Antibody Fv designs against a Nocardiaceae WXG100 family type VII secretion target

Target, the WXG100 family protein, whose residues carry no prefix: MRKQMTQSRCAYRFSTLSESEAEFAVELDGLQTLATRLDGLIESIDRNVAELSAQAASVRSYWTGEAADAYTERHLAWHAAVSELTDEIFNVQARLRNAHHQYSDAVATNLRMLGRG

Starting Fv, numbered sequentially along the heavy (H:) and light (L:) chains: VH: EVQLVESGGGLVQPGGSLRLSCVASGFTFGYYKLNWVRQAPGKGLEWLSYILELSDRKYYADSVKGRFTISRDNAKNSMYLQMNSLRAEDTAVYYCVRKKRYFGLRIYISYFDSWGQGTLVTVSS VL: DIVMTQSPLSLPVTPGEPASISCRSSQSLYFSRNAFLDWYLQKPGQSPQLLIYLASNRASGVPDRFSGSGSGTDFTLKISRVEAEDVGVYYCMQSFDLYTFGQGTRLEIK

Predicted complex (target, then binder):
Amino acid sequence: MRKQMTQSRCAYRFSTLSESEAEFAVELDGLQTLATRLDGLIESIDRNVAELSAQAASVRSYWTGEAADAYTERHLAWHAAVSELTDEIFNVQARLRNAHHQYSDAVATNLRMLGRG
Amino acid sequence: EVQLVESGGGLVQPGGSLRLSCVASGFTFGYYKLNWVRQAPGKGLEWLSYILELSDRKYYADSVKGRFTISRDNAKNSMYLQMNSLRAEDTAVYYCVRKKRYFGLRIYISYFDSWGQGTLVTVSS
Amino acid sequence: DIVMTQSPLSLPVTPGEPASISCRSSQSLYFSRNAFLDWYLQKPGQSPQLLIYLASNRASGVPDRFSGSGSGTDFTLKISRVEAEDVGVYYCMQSFDLYTFGQGTRLEIK
């Protein structure tokens, strides 16, 4: 472990772990941190989409005709494109969550096979 | 009123093909992701597939991947399920299902807010 | 794939009494302060309808005698006082990674 600190500061965080177990724990924490940051991005996009869609609906309450219909078509295409982007970001998060789960399962399985439970 | 009406179910032999249709009304079709869910007689619900708003991304359950193809035609307010290489275990009622659209809601809210009445597919010799 | 396990699979209930249905997932459904677990009711001869989303939020028009709770892998749907109209099959569904339904719990009036 690169963080070779005194037992009173950092060592108790990792004092009971081997170096490879500590590296696995750090990698799992990294995956969780990335997934959490992607969640913040999804929330930001969702809020902005909701605000712009409400504004688009408000505009249509008093604006009609061919130009207004063209605006609605463009807004629909924009909404669909952004909605698809955020679906893909969510799927990336799902892959990260599944990788975290599978990695934890593989470690547990290897420990059982080696007699570590 | 939101309506989803499935059609195209029927009796088909194993190894055969069938195409299901879902016609939608009462909402702006192009704003919504759509799904197929099935229910074998006397059994539980099984999600099969969903398709994004622009038809460019499609997702499948492992049980049907490679055999079933989802598609949509937004100009016709319609979604389809092409089913090939049918097996006896594909016998079920097939539902067209709309995923909740987030309009001020979080994008990862993923529940199914409208269901059709279903169409029965029977795969039997 | 995430496996969803419901219990009991059959639930006879006396009208006016409470009912409780459990749903367990093979992995955590909790992410970003949300539990990706929904509850549906399929009444006899009908298509499924949403009851609860994100573990604990009642859908529009759902009576407040229905409540959902839980996080992680263990979830519960409660009906404080069962009524005759509550008869049907209850399904949990995970939306953490694609979608998977539980086996269903048939609620019947005895």

All structures and outcomes here are computed predictions, with no experimental check.

If H:Y31F is introduced into the starting Fv, our first reference, binding is predicted to stay about the same. H:Tyr31 in CDR-H1 rests against Leu76, and phenylalanine keeps that contact while also reaching His79. The hydroxyl seems dispensable on this partly nonpolar surface. The reference is unchanged.

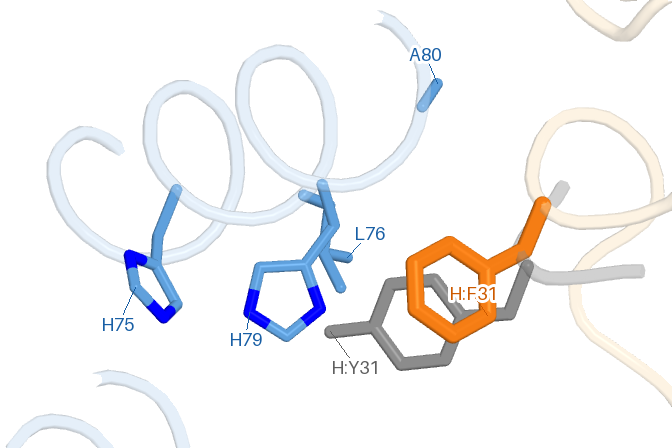
H:Y31F near Leu76 and His79, with the old side chain gray, the new one orange and target residues blue. Here and below, any dashes link polar atoms that lie close in one sampled model; a bond that most other predictions lack is treated as absent in the text.

Under H:D56A, predicted affinity goes up. H:Asp56 in CDR-H2 puts a negative charge close to Glu84. Alanine removes it, and both this position and H:Ser55 gain backbone hydrogen bonds to Glu84. Relief of repulsion probably lets the loop settle against the acidic helix. This design becomes the reference.

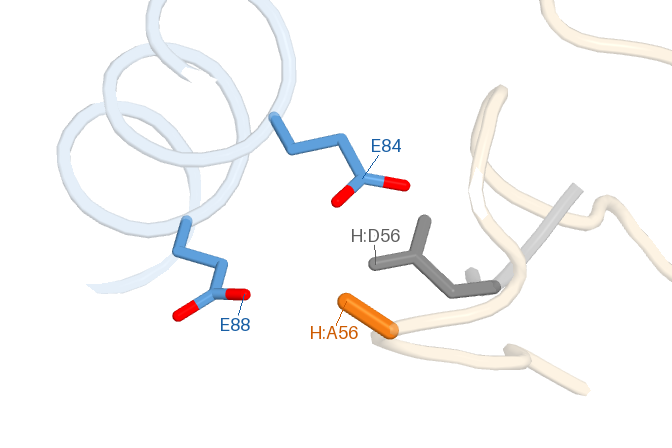
H:D56A beside Glu84 and Glu88.

With L:F96Y, the modelled association improves greatly. L:Phe96 in CDR-L3 leans on Arg97, whereas tyrosine lies against Phe90 and Ala94 and hydrogen bonds to Gln93. L:Phe31 also trades Arg97 for Ile42. The added hydroxyl plausibly anchors the ring on a more hydrophobic patch. The replacement is carried forward.

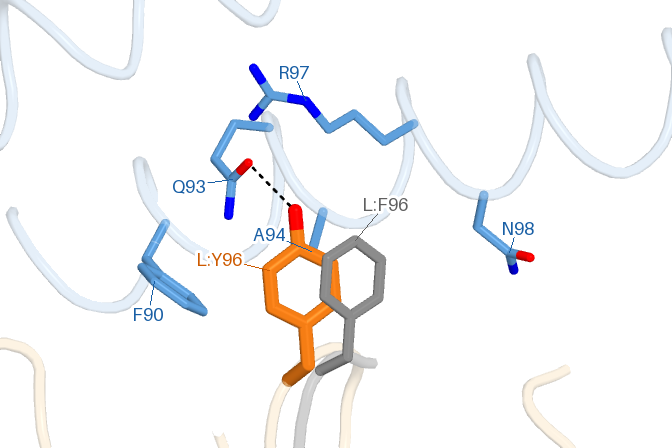
L:F96Y with Phe90, Gln93, Ala94 and Arg97.

The prediction for H:Y50K is a large loss in affinity. H:Tyr50 in CDR-H2 packs against Asp87 and hydrogen bonds to it and to Asn91. Lysine only grazes Asp87, and the H:Lys99 salt bridge to that residue disappears. Opposite charge apparently cannot substitute for a rigid ring that positions a hydrogen-bonding group. Tyrosine stays.

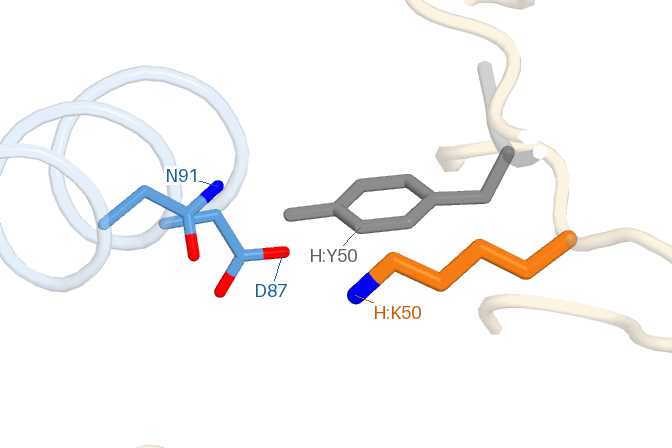
H:Y50K near Asp87 and Asn91.

With H:I107L in place, the binder is predicted to underperform the reference. H:Ile107 in CDR-H3 fits among Asp46, His79, Ser83 and Thr86. Leucine keeps the backbone hydrogen bond to Asp46, but its packing is limited to Val49 and Thr86. The beta-branched shape of isoleucine seems to fill this space between helices better, and it is retained.

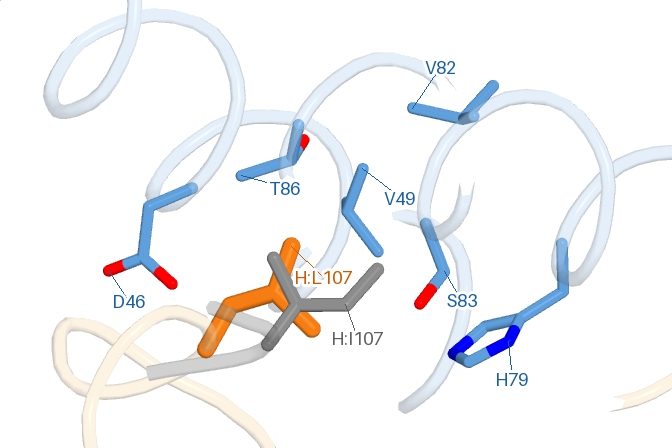
H:I107L among Asp46, Val49, His79, Ser83 and Thr86.

If H:L52S is introduced, predicted binding weakens sharply. H:Leu52 in CDR-H2 lies across Glu84, Asp87 and Glu88, while serine has only a marginal contact with Asp87. The binder shifts, and H:Tyr50 loses its hold on Asp87. Even an acidic surface offers side-chain carbons to pack against, and serine is probably too small to cover them. The replacement is dropped.

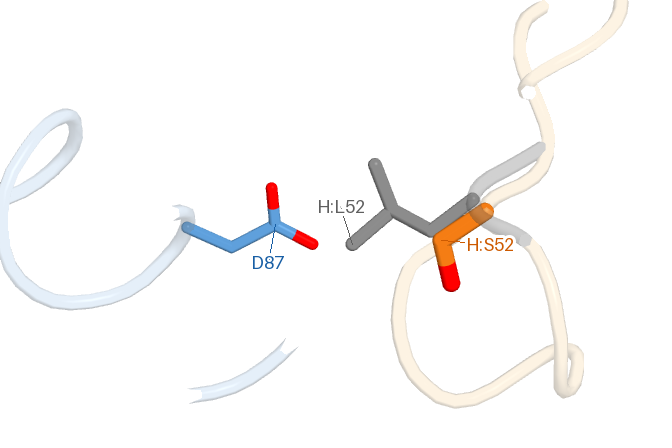
H:L52S near Asp87, with the old binder superimposed on the new pose.

Under H:I107E, computed affinity goes down. Glutamate gives up the packing and backbone hydrogen bond of H:Ile107, hardly reaching Asp46, and the hydrogen bonds from H:Tyr108 and L:Ser32 to Glu43 vanish. Repulsion from Asp46 may contribute, although the leucine result suggests that shape matters here as well as charge. Isoleucine stays.

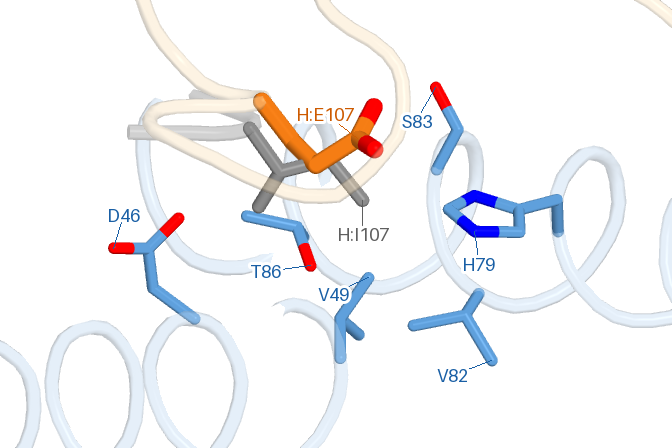
H:I107E among Asp46, His79, Ser83 and Thr86.

With H:Y59N, the predicted association deteriorates badly. H:Tyr59, at the edge of CDR-H2, packs against Asn91 and hydrogen bonds to it. Asparagine may be too short to do either, but this design cannot be placed reliably on the target, so its contacts are unknown. The reference stands.

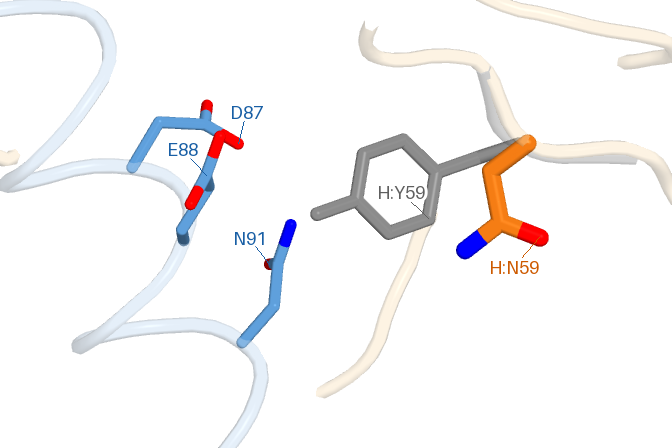
H:Y59N near Asp87, Glu88 and Asn91, with the variant superimposed on the earlier design's pose.

For L:F36L, the expectation is no real difference in affinity. L:Phe36 in CDR-L1 touches Phe90, and so does leucine, while some CDR-H3 contacts rearrange. Hydrophobic bulk appears sufficient without an aromatic ring. The reference keeps phenylalanine.

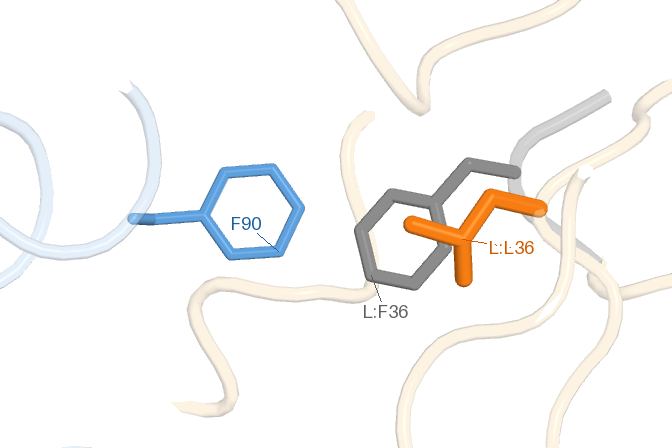
L:F36L beside Phe90.

With H:Y59W in place, the binder is predicted to fall far behind the reference. Tryptophan still packs against Asn91 but lacks the hydrogen bond that H:Tyr59 makes, and CDR-H3 loses hydrogen bonds to Glu43 and Asp46. Together with the asparagine result, this suggests that the position needs both the reach and the hydroxyl of tyrosine, which stays.

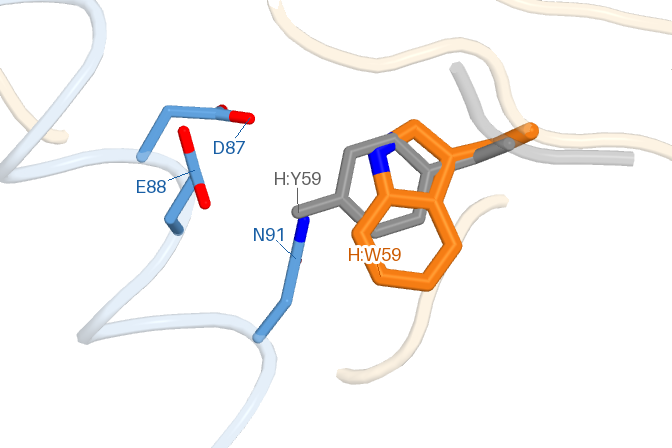
H:Y59W near Asp87, Glu88 and Asn91.

If H:E53P is introduced, binding is predicted to improve. H:Glu53 in CDR-H2 touches Ala80 and hydrogen bonds to Ser83 and, through the backbone, Glu84, but its charge also sits close to Glu84. Proline simply packs against Glu84. Nearby, H:Lys33 forms a salt bridge with Asp87 and H:Tyr31 reaches Ala77 and Ala80, although H:Tyr50 loses its hydrogen bond to Asp87. Removing repulsion, and perhaps stiffening the loop, seems to outweigh the lost bonds. This design becomes the reference.

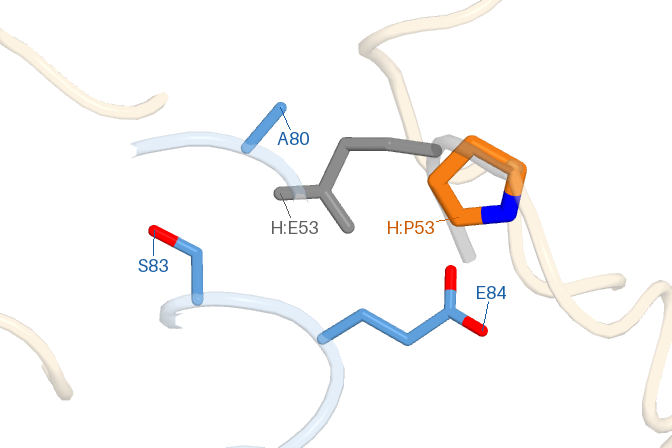
H:E53P beside Ala80, Ser83 and Glu84.

Under H:Y31F, now made on this newer reference, predicted affinity holds steady. Either ring covers Leu76, Ala77 and Ala80, nonpolar side chains that offer a hydroxyl no partner. The replacement is not kept.

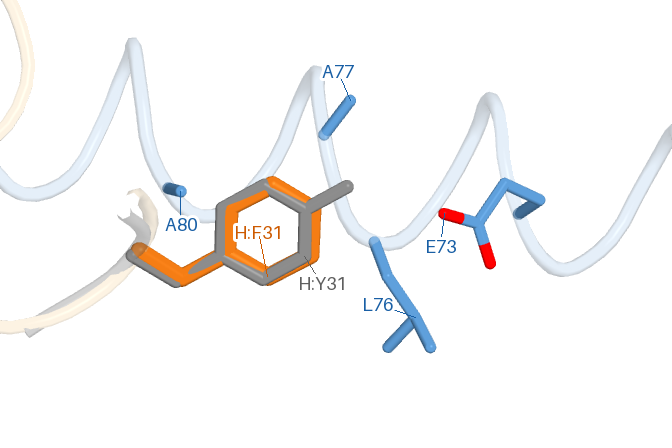
H:Y31F with Leu76, Ala77 and Ala80.

With L:S32A, the modelled association seems to hold. L:Ser32 in CDR-L1 hydrogen bonds to Glu43, whereas alanine touches Asp39. That bond apparently adds little, or the new contact offsets its loss. Serine remains.

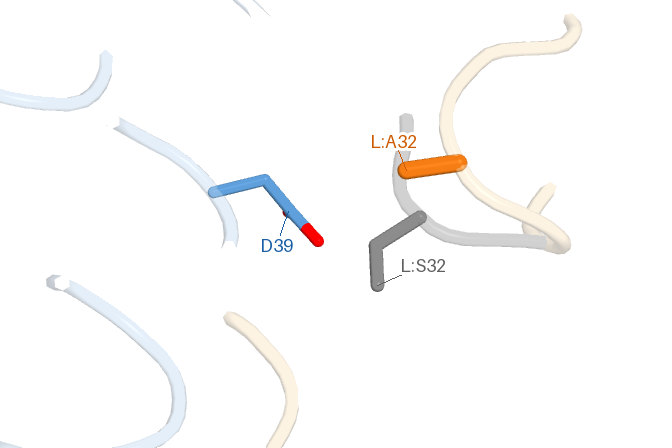
L:S32A near Asp39, with the old binder superimposed on the new pose.

The prediction for H:Y108R is a loss in affinity. H:Tyr108 in CDR-H3 lies against Ile42, Glu43 and Asp46 and hydrogen bonds to Glu43. Arginine turns instead toward Phe90 and Asp87, forming a salt bridge with the latter. H:Arg101 gains a bridge to Asp46, but H:Arg106 loses its bridges to Glu43 and Asp46. The new pairings apparently do not repay the loss of the ring and the disturbance to the loop. Tyrosine stays.

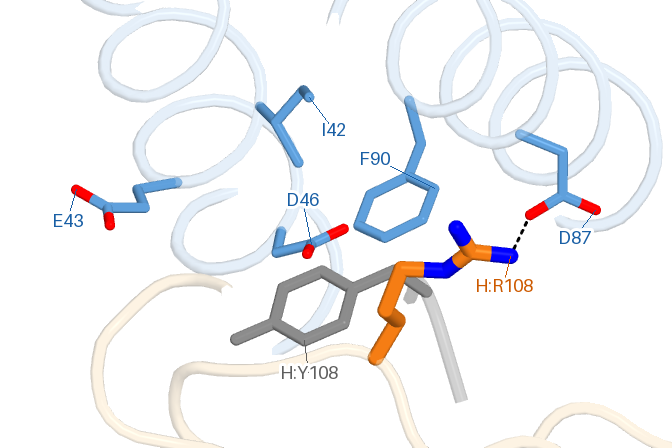
H:Y108R among Ile42, Glu43, Asp46, Asp87 and Phe90.

With L:N34R in place, the binder is expected to bind more weakly than the reference. L:Asn34 in CDR-L1 has no stable contact with the target. Arginine bridges to Glu43, but H:Arg106 loses its own bridge there and its packing against Asp46. The two arginines probably compete for one partner. The replacement is dropped.

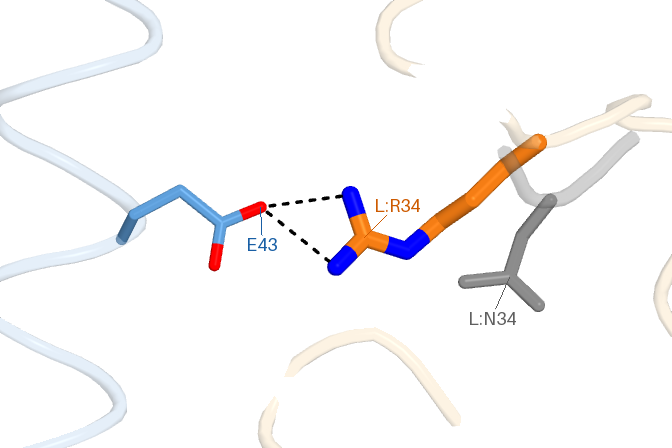
L:N34R beside Glu43.

If H:S110L is introduced, predicted binding weakens. H:Ser110 in CDR-H3 makes no consistent target contact, and leucine only brushes Asp87. H:Phe103 finds new packing, while H:Arg106 and H:Ile107 lose their polar links to Asp46. The extra bulk may reshape the loop, so even a position off the interface can matter. Serine stays.

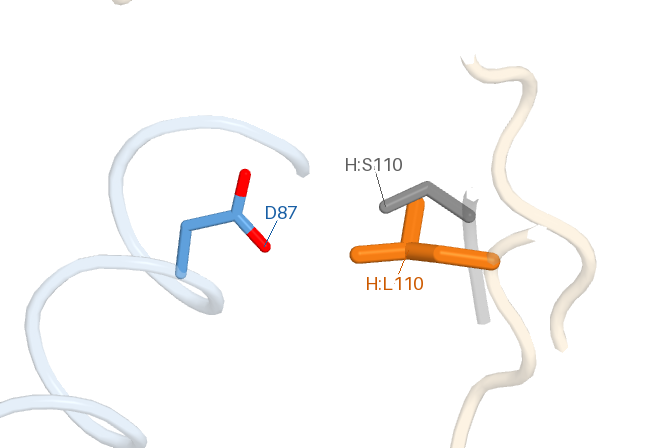
H:S110L near Asp87.

The best design overall is H:D56A + L:F96Y + H:E53P. It is predicted to bind far better than the starting Fv, with moderate confidence in the modelled interface.

Final sequence: VH: EVQLVESGGGLVQPGGSLRLSCVASGFTFGYYKLNWVRQAPGKGLEWLSYILPLSARKYYADSVKGRFTISRDNAKNSMYLQMNSLRAEDTAVYYCVRKKRYFGLRIYISYFDSWGQGTLVTVSS VL: DIVMTQSPLSLPVTPGEPASISCRSSQSLYFSRNAFLDWYLQKPGQSPQLLIYLASNRASGVPDRFSGSGSGTDFTLKISRVEAEDVGVYYCMQSYDLYTFGQGTRLEIK

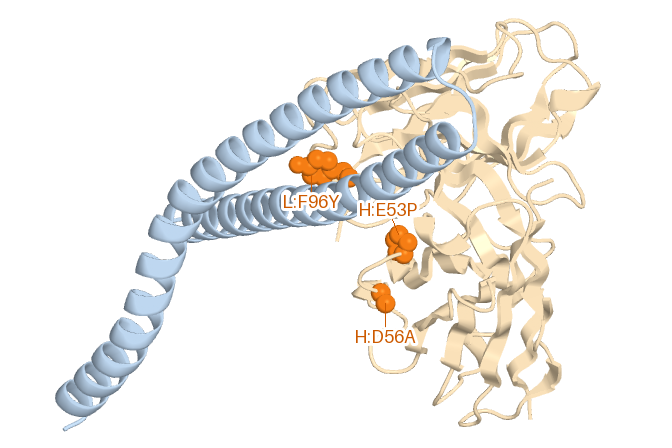
The final complex, with the target pale blue, the binder pale orange and side chains that differ from the start as orange spheres.

Against this target, the predictions favor close packing on a largely acidic helical surface. Near Glu84, they favor uncharged H:Pro53 and H:Ala56 over acidic residues, along with the hydrophobic bulk of H:Leu52. The patch formed by Phe90, Gln93 and Ala94 suits L:Tyr96, which offers both a ring and a hydroxyl. Tyrosine is also preferred at H:50 and H:59 near Asn91, although the H:59 evidence predates the final design, where it has no steady contact. In CDR-H3, the favored arrangement has beta-branched H:Ile107 between the helices, H:Tyr108 against Ile42 and Glu43, and H:Arg106 paired with Glu43 and Asp46. H:Lys33 and H:Arg101 supply the positive charge for Asp87.

There is some latitude for phenylalanine at H:31, leucine at L:36 and alanine at L:32. The predictions argue against acidic side chains beside the target's carboxylates, shrinking H:52 and adding bulk at H:110. They also disfavor extra positive charges that replace a well-seated tyrosine or compete with an existing salt bridge.